The target is a predicted GNAT-family N-acyltransferase from Ignavigranum ruoffiae.

Target sequence: MNVSVSFGDQSPIYQDARSIRQTVFVKEQGIDPDIEWDQLDGESYHFVAYLDQTPVATCRLHLDANSSRAHLQRFAVKLEARQQSVGRALLTQMEAWAKDQGIDYIYLSAQQSALPFYLKSNYRQSKEPTFIEAGILHQNLYKSLT

Starting minibinder: SEYLSREDIEEILRTLRERYGLEVEPDDSGDARVFFEQVAEARKRLPRRVGREALHFVMRYLNELGIYLEDHHKVD

Backbone model:
Amino acid sequence: MNVSVSFGDQSPIYQDARSIRQTVFVKEQGIDPDIEWDQLDGESYHFVAYLDQTPVATCRLHLDANSSRAHLQRFAVKLEARQQSVGRALLTQMEAWAKDQGIDYIYLSAQQSALPFYLKSNYRQSKEPTFIEAGILHQNLYKSLT
Amino acid sequence: SEYLSREDIEEILRTLRERYGLEVEPDDSGDARVFFEQVAEARKRLPRRVGREALHFVMRYLNELGIYLEDHHKVD
Repeated sequence: MNVSVSFGDQSPIYQDARSIRQTVFVKEQGIDPDIEWDQLDGESYHFVAYLDQTPVATCRLHLDANSSRAHLQRFAVKLEARQQSVGRALLTQMEAWAKDQGIDYIYLSAQQSALPFYLKSNYRQSKEPTFIEAGILHQNLYKSLT
Repeated sequence: SEYLSREDIEEILRTLRERYGLEVEPDDSGDARVFFEQVAEARKRLPRRVGREALHFVMRYLNELGIYLEDHHKVD
């Protein structure tokens, strides 16, 4: 499995990420396209996992302004690649990349069905607010990379 | 749960009414997800392009407050 990363919405990597999200979130899950396509793609890092040059999974990492903290969003594994540890491998490689970039804290809000996946990767569930002046109180899961 | 201040709700509602022609009646809770869901449903009364722009305005406003309601995950 090979993982590629790019910043913004103008790369072939992003086009593969967009295609995966269209398949998984819009078509399969019926998520409103006006919600899925939320104007953050141009200012985020996009990761895509490839099996034999076929794009099979993606996630999006949005770096908080003036911070070493990043928001993990839009994590999608295509149906044909599920239950093959592709999601775990993508998460691990994204975390390694993030740590190398000086990101030291990843946070996300996961639906109940995704909770066991992140807990097995040593994300912690928190009910305590993070320090807030910008609404960061809504975090459900986090992991320190230090 | 993420909450919106009364001032933020009033600013969002004013902009929705004045810029997009959308009237929304918020509940009393200030719950950001409840408010967003009310806007998402209400915007369907508008022409599609205008409704999308209204929805994206609210999403951007929430993002600038650090409120992220739509983190989609399909991990297995």

All the structures and binding effects described here came from computation rather than experiment.

## Step 1: H72Y

The binder's loop residue H72 lay against target F25, I31 and R74 and hydrogen-bonded to E36. Swapping it for tyrosine was predicted to be harmless, with no real gain, so the starting design remained the template, the best design so far. Y72 kept the backbone hydrogen bonds to target R74 and F75 and traded the E36 bond for contact with I35, perhaps an even exchange.

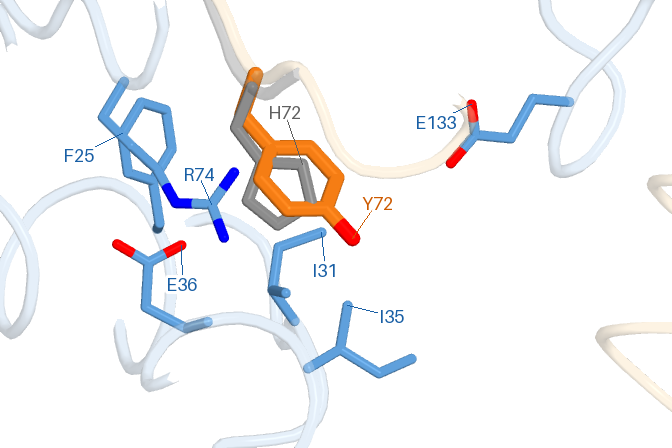
H72Y near target F25, I31, I35 and E36, with the old side chain gray, the new one orange and target residues blue. Dashes in these pictures mark polar contacts in a single prediction; some don't hold up in repeat predictions, and the text doesn't count them.

## Step 2: H72N and D76Y

Here H72 became asparagine, while D76, which only grazed target R82 and Q83, became tyrosine. Predicted affinity fell sharply, and no reliable binding pose emerged. Losing the ring against target F25 and I31 may have hurt, though either swap could have been responsible.

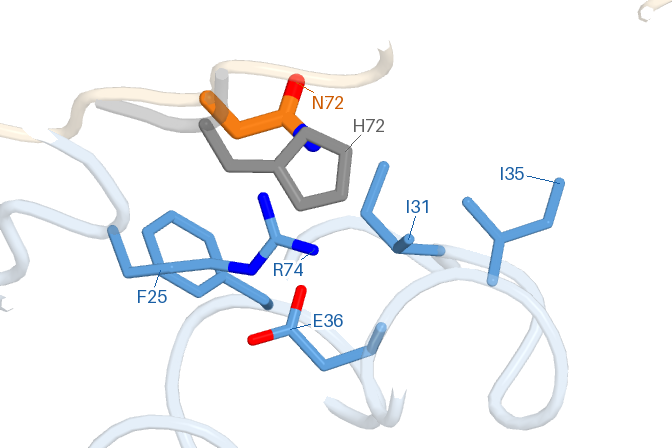
H72N beside target F25, I31 and R74.

## Step 3: I67T

The binder's I67, also in the loop, had no lasting contact with the target. Threonine there badly underperformed in silico and left the binder's placement uncertain. Interface contacts did not explain this; isoleucine may have supported the loop's shape.

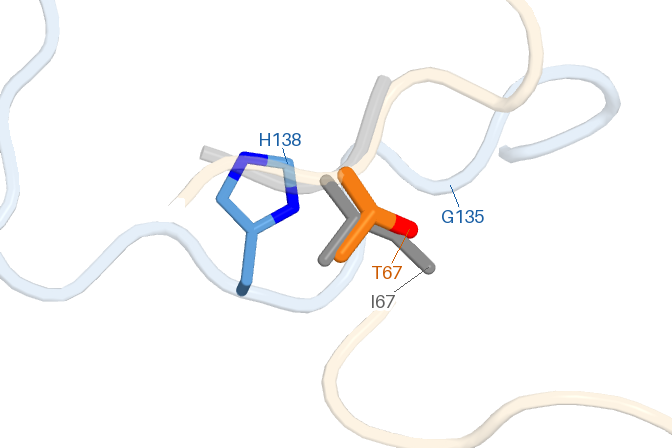
I67T overlaid on the template's pose, near target G135 and H138.

## Step 4: E2Y, H56L and H72Y

H72Y returned alongside swaps at E2, which had no stable target contact, and H56 in helix 3, which hydrogen-bonded to target Q39 and the backbone of D34 and W37. The trio outperformed the starting design in silico and became the template.

Y2 reached target T130, L56 rested against D38 and Q39, and Y72 touched F25 and I31. Since H72Y alone had been neutral, the added packing at position 2 or 56 may have mattered more.

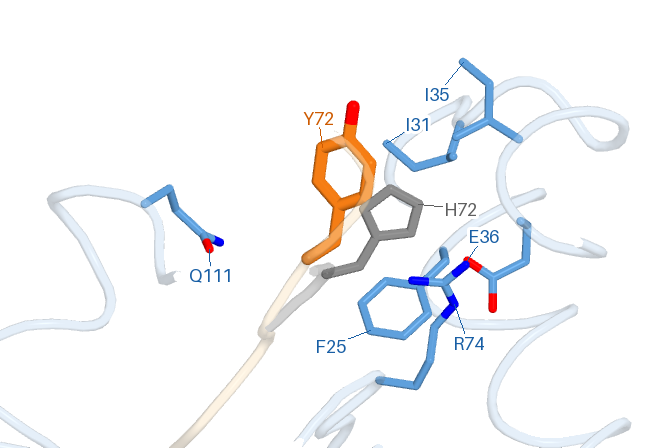
H72Y with target F25, I31, I35 and R74.

## Step 5: F36M, L65F and K74L

In the binder, F36 touched target I35, and L65 brushed L137. K74 lay against target V24 and the like-charged R82, its backbone bonded to F75 and V77. The three swaps were predicted to be very harmful, and no dependable pose remained. Any benefit from removing the charge repulsion was apparently outweighed.

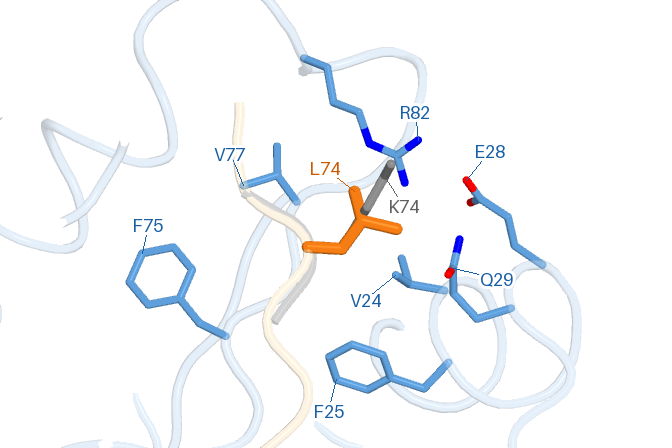
K74L among target V24, F75, V77 and R82.

## Step 6: Y68M

The template's loop residue Y68 contacted target H71 and Q139. With methionine there, predicted affinity was much lower. M68 touched target H71 and Y107, but hydrogen bonds from binder E70 to target R74 and from binder D71 to the target's S109 backbone disappeared. In this setting, the swap seemed to unsettle the neighboring loop.

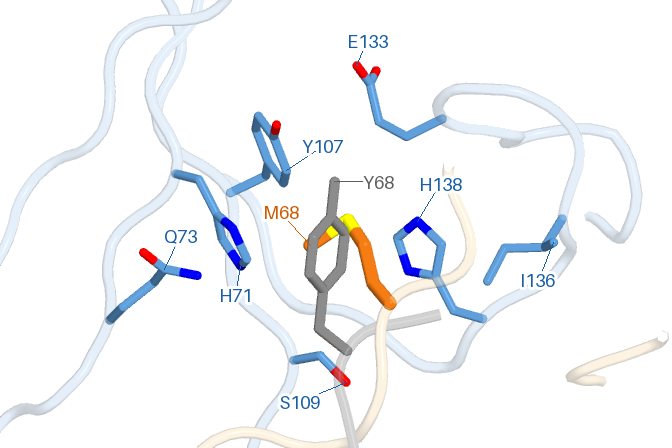
Y68M near target H71, Y107 and S109.

## Step 7: R52Y

R52, in the binder's helix 3, formed a salt bridge with target D34 and a hydrogen bond to the W37 backbone. Tyrosine was predicted to be helpful and joined the template. It kept the W37 bond and packed against target D34 and Q39. The broad ring may have repaid the lost charge, especially with binder R43 and R48 available to pair with D34.

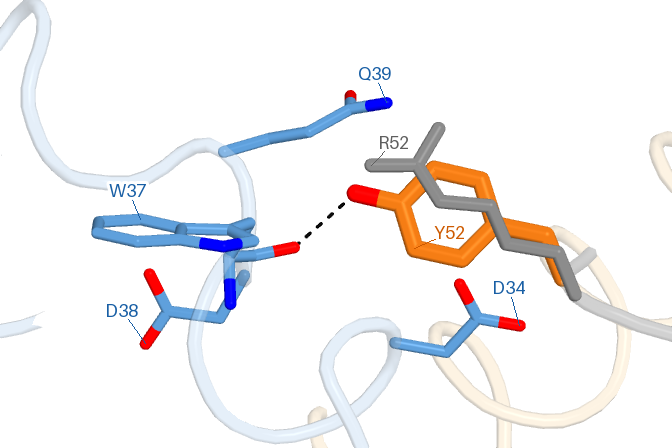
R52Y beside target D34, W37 and Q39.

## Step 8: R48Q and E70Y

Binder R48 made a salt bridge to target D34, while E70 sat near the like-charged D38 and bonded to R74 through its backbone. The double swap underperformed the template in silico by a wide margin. Y70 kept its backbone bond and reached target I35, but Q48 made no steady contact. The lost salt bridge was a plausible cost, though it was not tested alone.

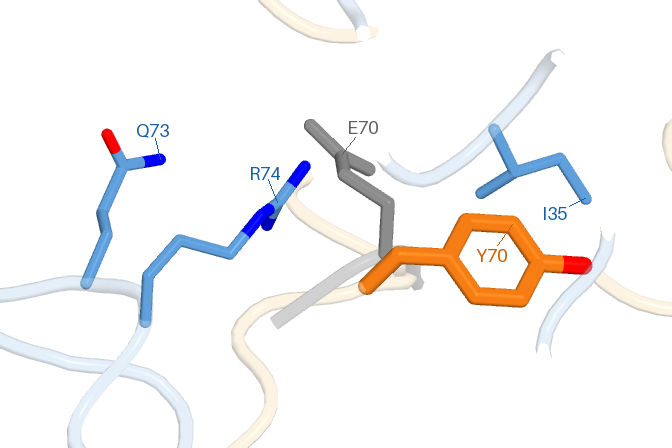
E70Y with target I35, Q73 and R74.

## Step 9: R43T, L55T and L56F

R43, in the binder's helix 2, formed salt bridges with target D32 and D34. In helix 3, L55 touched target D34, and L56 touched D38 and Q39. Predicted affinity dropped steeply with these swaps, and the model found no convincing pose. Lost charge pairing or a poorer fit along this acidic stretch could have been the cause.

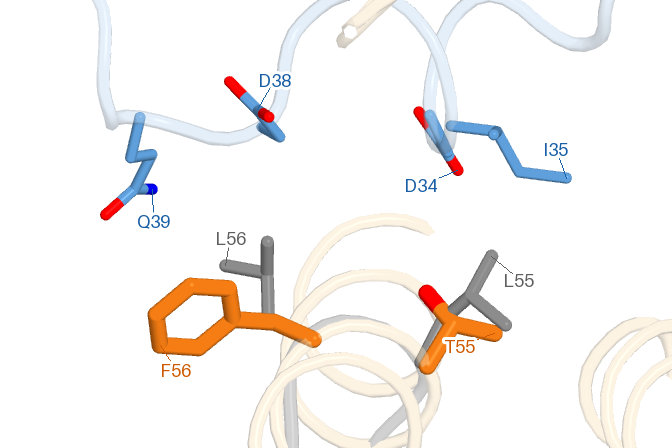
L56F and L55T overlaid on the template's pose, near target D34, D38 and Q39.

## Step 10: M59L, Y68S and Y72D

The binder's M59 leaned on target I35, Y68 on H71 and Y107, and Y72 on F25, I31 and I35. This combination was predicted to be severely harmful, leaving the pose unresolved. It removed two aromatic rings and introduced a charge where tyrosine had met hydrophobic side chains, both plausible penalties.

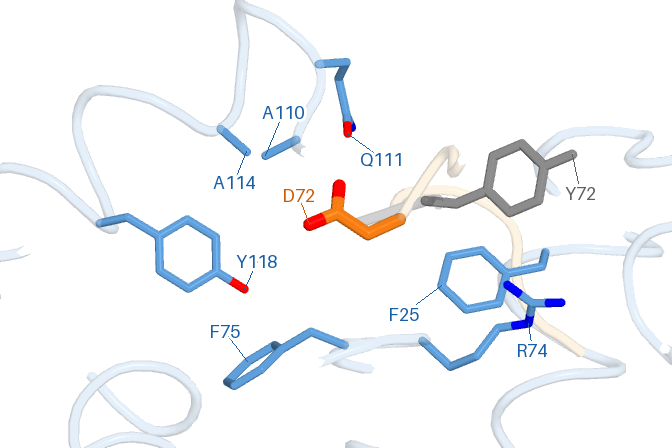
Y72D overlaid on the template's pose, with target F25, R74 and F75.

## Step 11: Y52F, R60K and D71S

Binder Y52 and R60 hydrogen-bonded to the target backbone at W37 and D38, respectively, and D71 bonded to target H71, Q73 and the S109 backbone. The variant fell far short of the template in silico, with no trustworthy pose. Each swap altered a hydrogen-bonding group, so the damage may have been shared.

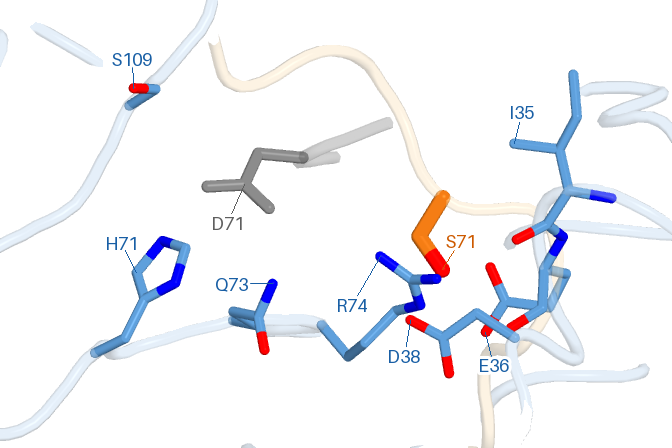
D71S overlaid on the template's pose, near target H71, Q73 and S109.

## Step 12: Y68M and E70F

The template's Y68 touched target H71 and Y107, and E70 still sat close to the acidic D38. Predicted affinity rose with the two swaps, and both entered the template.

M68 spread across target H71, Y107, S109 and N140. F70 kept the backbone bond to target R74 without the repulsive charge, and binder R33 gained a salt bridge to target E133. Y68M had been costly in step 6, so its effect probably depended on E70F, the intervening R52Y, or both.

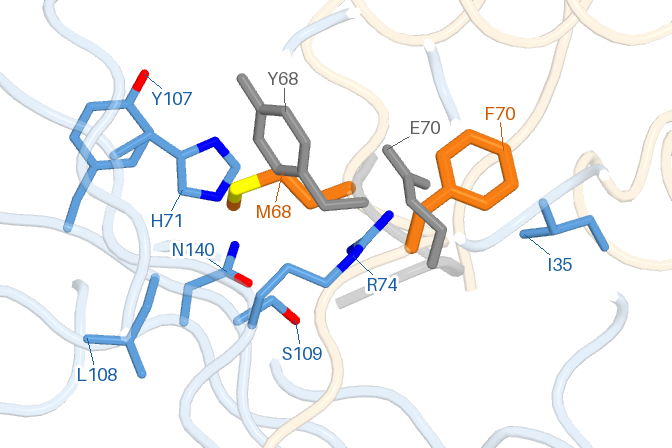
Y68M and E70F with target H71, R74, Y107, S109 and N140.

## Step 13: Y2M and F70Y

Binder Y2 now rested on target F131, and F70 held its backbone bond to R74. The pair of swaps underperformed heavily in silico. M2 had no persistent contact, and although Y70 reached target I35 and E133, binder M59 lost I35. Either the missing ring at position 2 or the added hydroxyl at 70 might have been to blame.

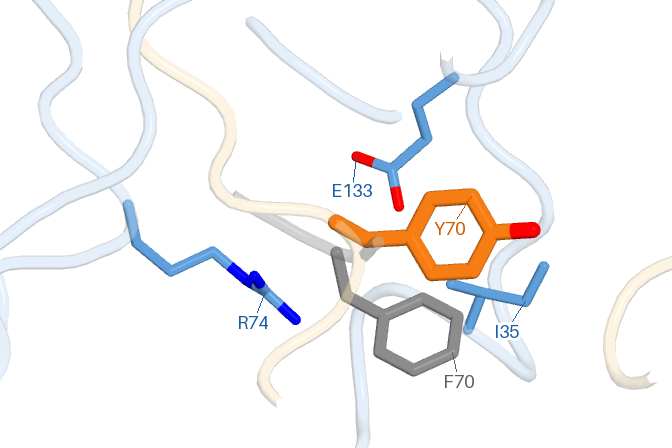
F70Y beside target I35, R74 and E133.

## Step 14: R43Q, M68F and Y72R

These swaps replaced the binder's R43, paired with target D32 and D34; M68, lying across the target's strands; and Y72, nestled against F25, I31, I35 and R74. Predicted affinity was far lower, and no pose could be trusted. Likely costs included the lost salt bridges and a positive charge beside target R74.

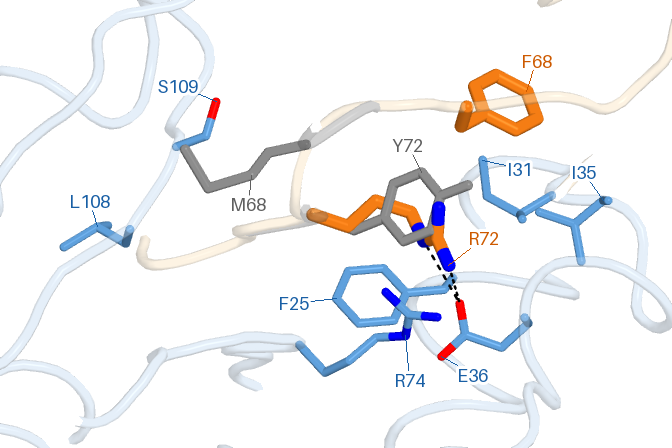
Y72R and M68F near target F25, I31, R74 and S109.

## Step 15: F36K and M59Y

Binder F36 and M59 both contacted target I35, with M59 also touching D38. Changing them together was predicted to be highly harmful and gave no credible pose. Lysine and the bulkier tyrosine may have spoiled the hydrophobic cover over the target's isoleucine.

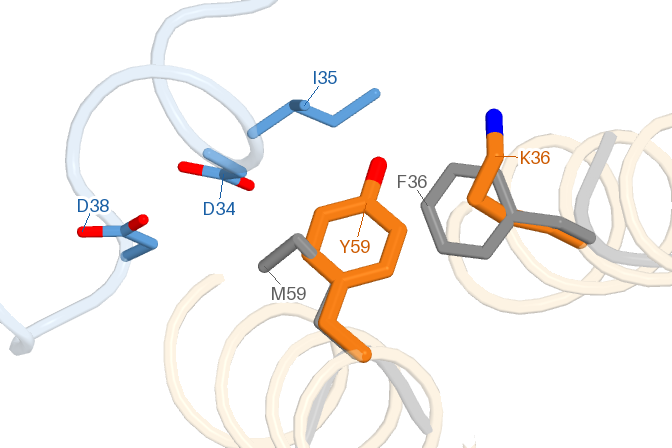
M59Y and F36K overlaid on the template's pose, around target D34, I35 and D38.

## Step 16: D71P

The binder's D71 hydrogen-bonded to target H71, Q73 and the S109 backbone. Proline lowered predicted affinity drastically. It touched target S109, A110 and H138 but made none of those bonds, and binder F70 lost its backbone bond to target R74. The site appeared to need polar contacts and a loop shape that proline could not supply.

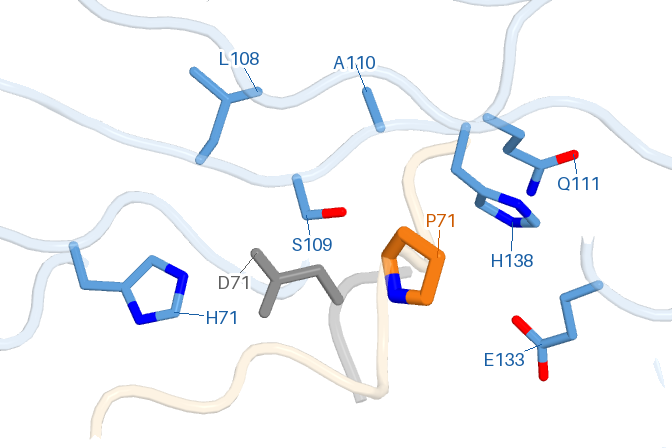
D71P among target H71, S109, A110 and H138.

## Step 17: F70L

The template's F70 engaged the target through its backbone bond to R74. Leucine was predicted to be very harmful, even though that bond survived. The contacts offered no explanation, but they did suggest that removing the original negative charge was not the whole story.

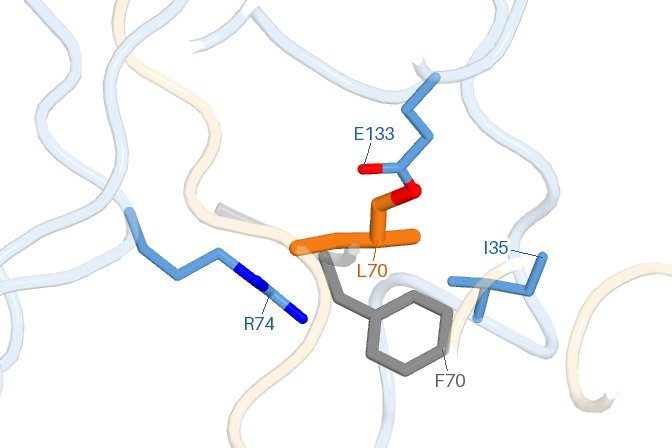
F70L near target I35, R74 and E133.

## What this target wants

The best design came from step 12 and carried E2Y, R52Y, H56L, Y68M, E70F and H72Y. It far outperformed the starting design in silico, with a confidently modelled interface.

Final minibinder: SYYLSREDIEEILRTLRERYGLEVEPDDSGDARVFFEQVAEARKRLPRRVGYEALLFVMRYLNELGIMLFDYHKVD

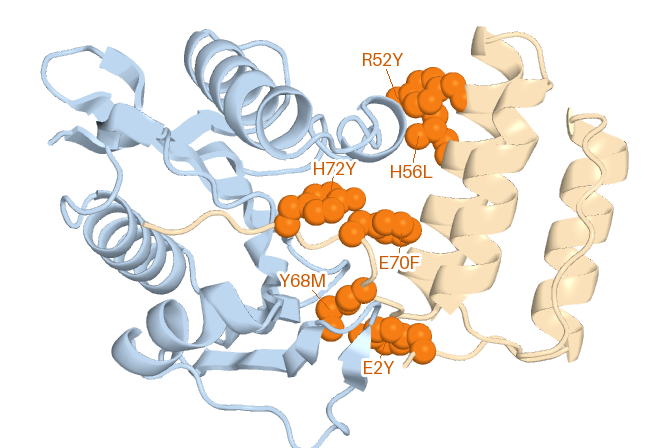
The final complex, with the target pale blue, the binder pale orange and side chains changed from the start as orange spheres.

The predictions favored a binder loop with D71 hydrogen-bonding to the target's strands, tyrosine or histidine at 72 against target F25 and I31, and M68 together with F70. Binder H73 and V75, never varied, packed against target F75 and Y118, while K74 paired backbones with target F75 and V77.

On the binder's helices, the favored arrangement set R43 and R48 against target D34, Y52 and leucines 55 and 56 along the same acidic stretch, and F36 and M59 over target I35. Binder Y2 added contact with target F131. Many of these preferences came from combined swaps and remained tentative.

The clearest swaps to avoid were I67T, D71P, F70L, and Y68M in the earlier template that still had R52 and E70. The predictions also disfavored every combination that removed R43 or R48 or put a small or charged side chain at position 72.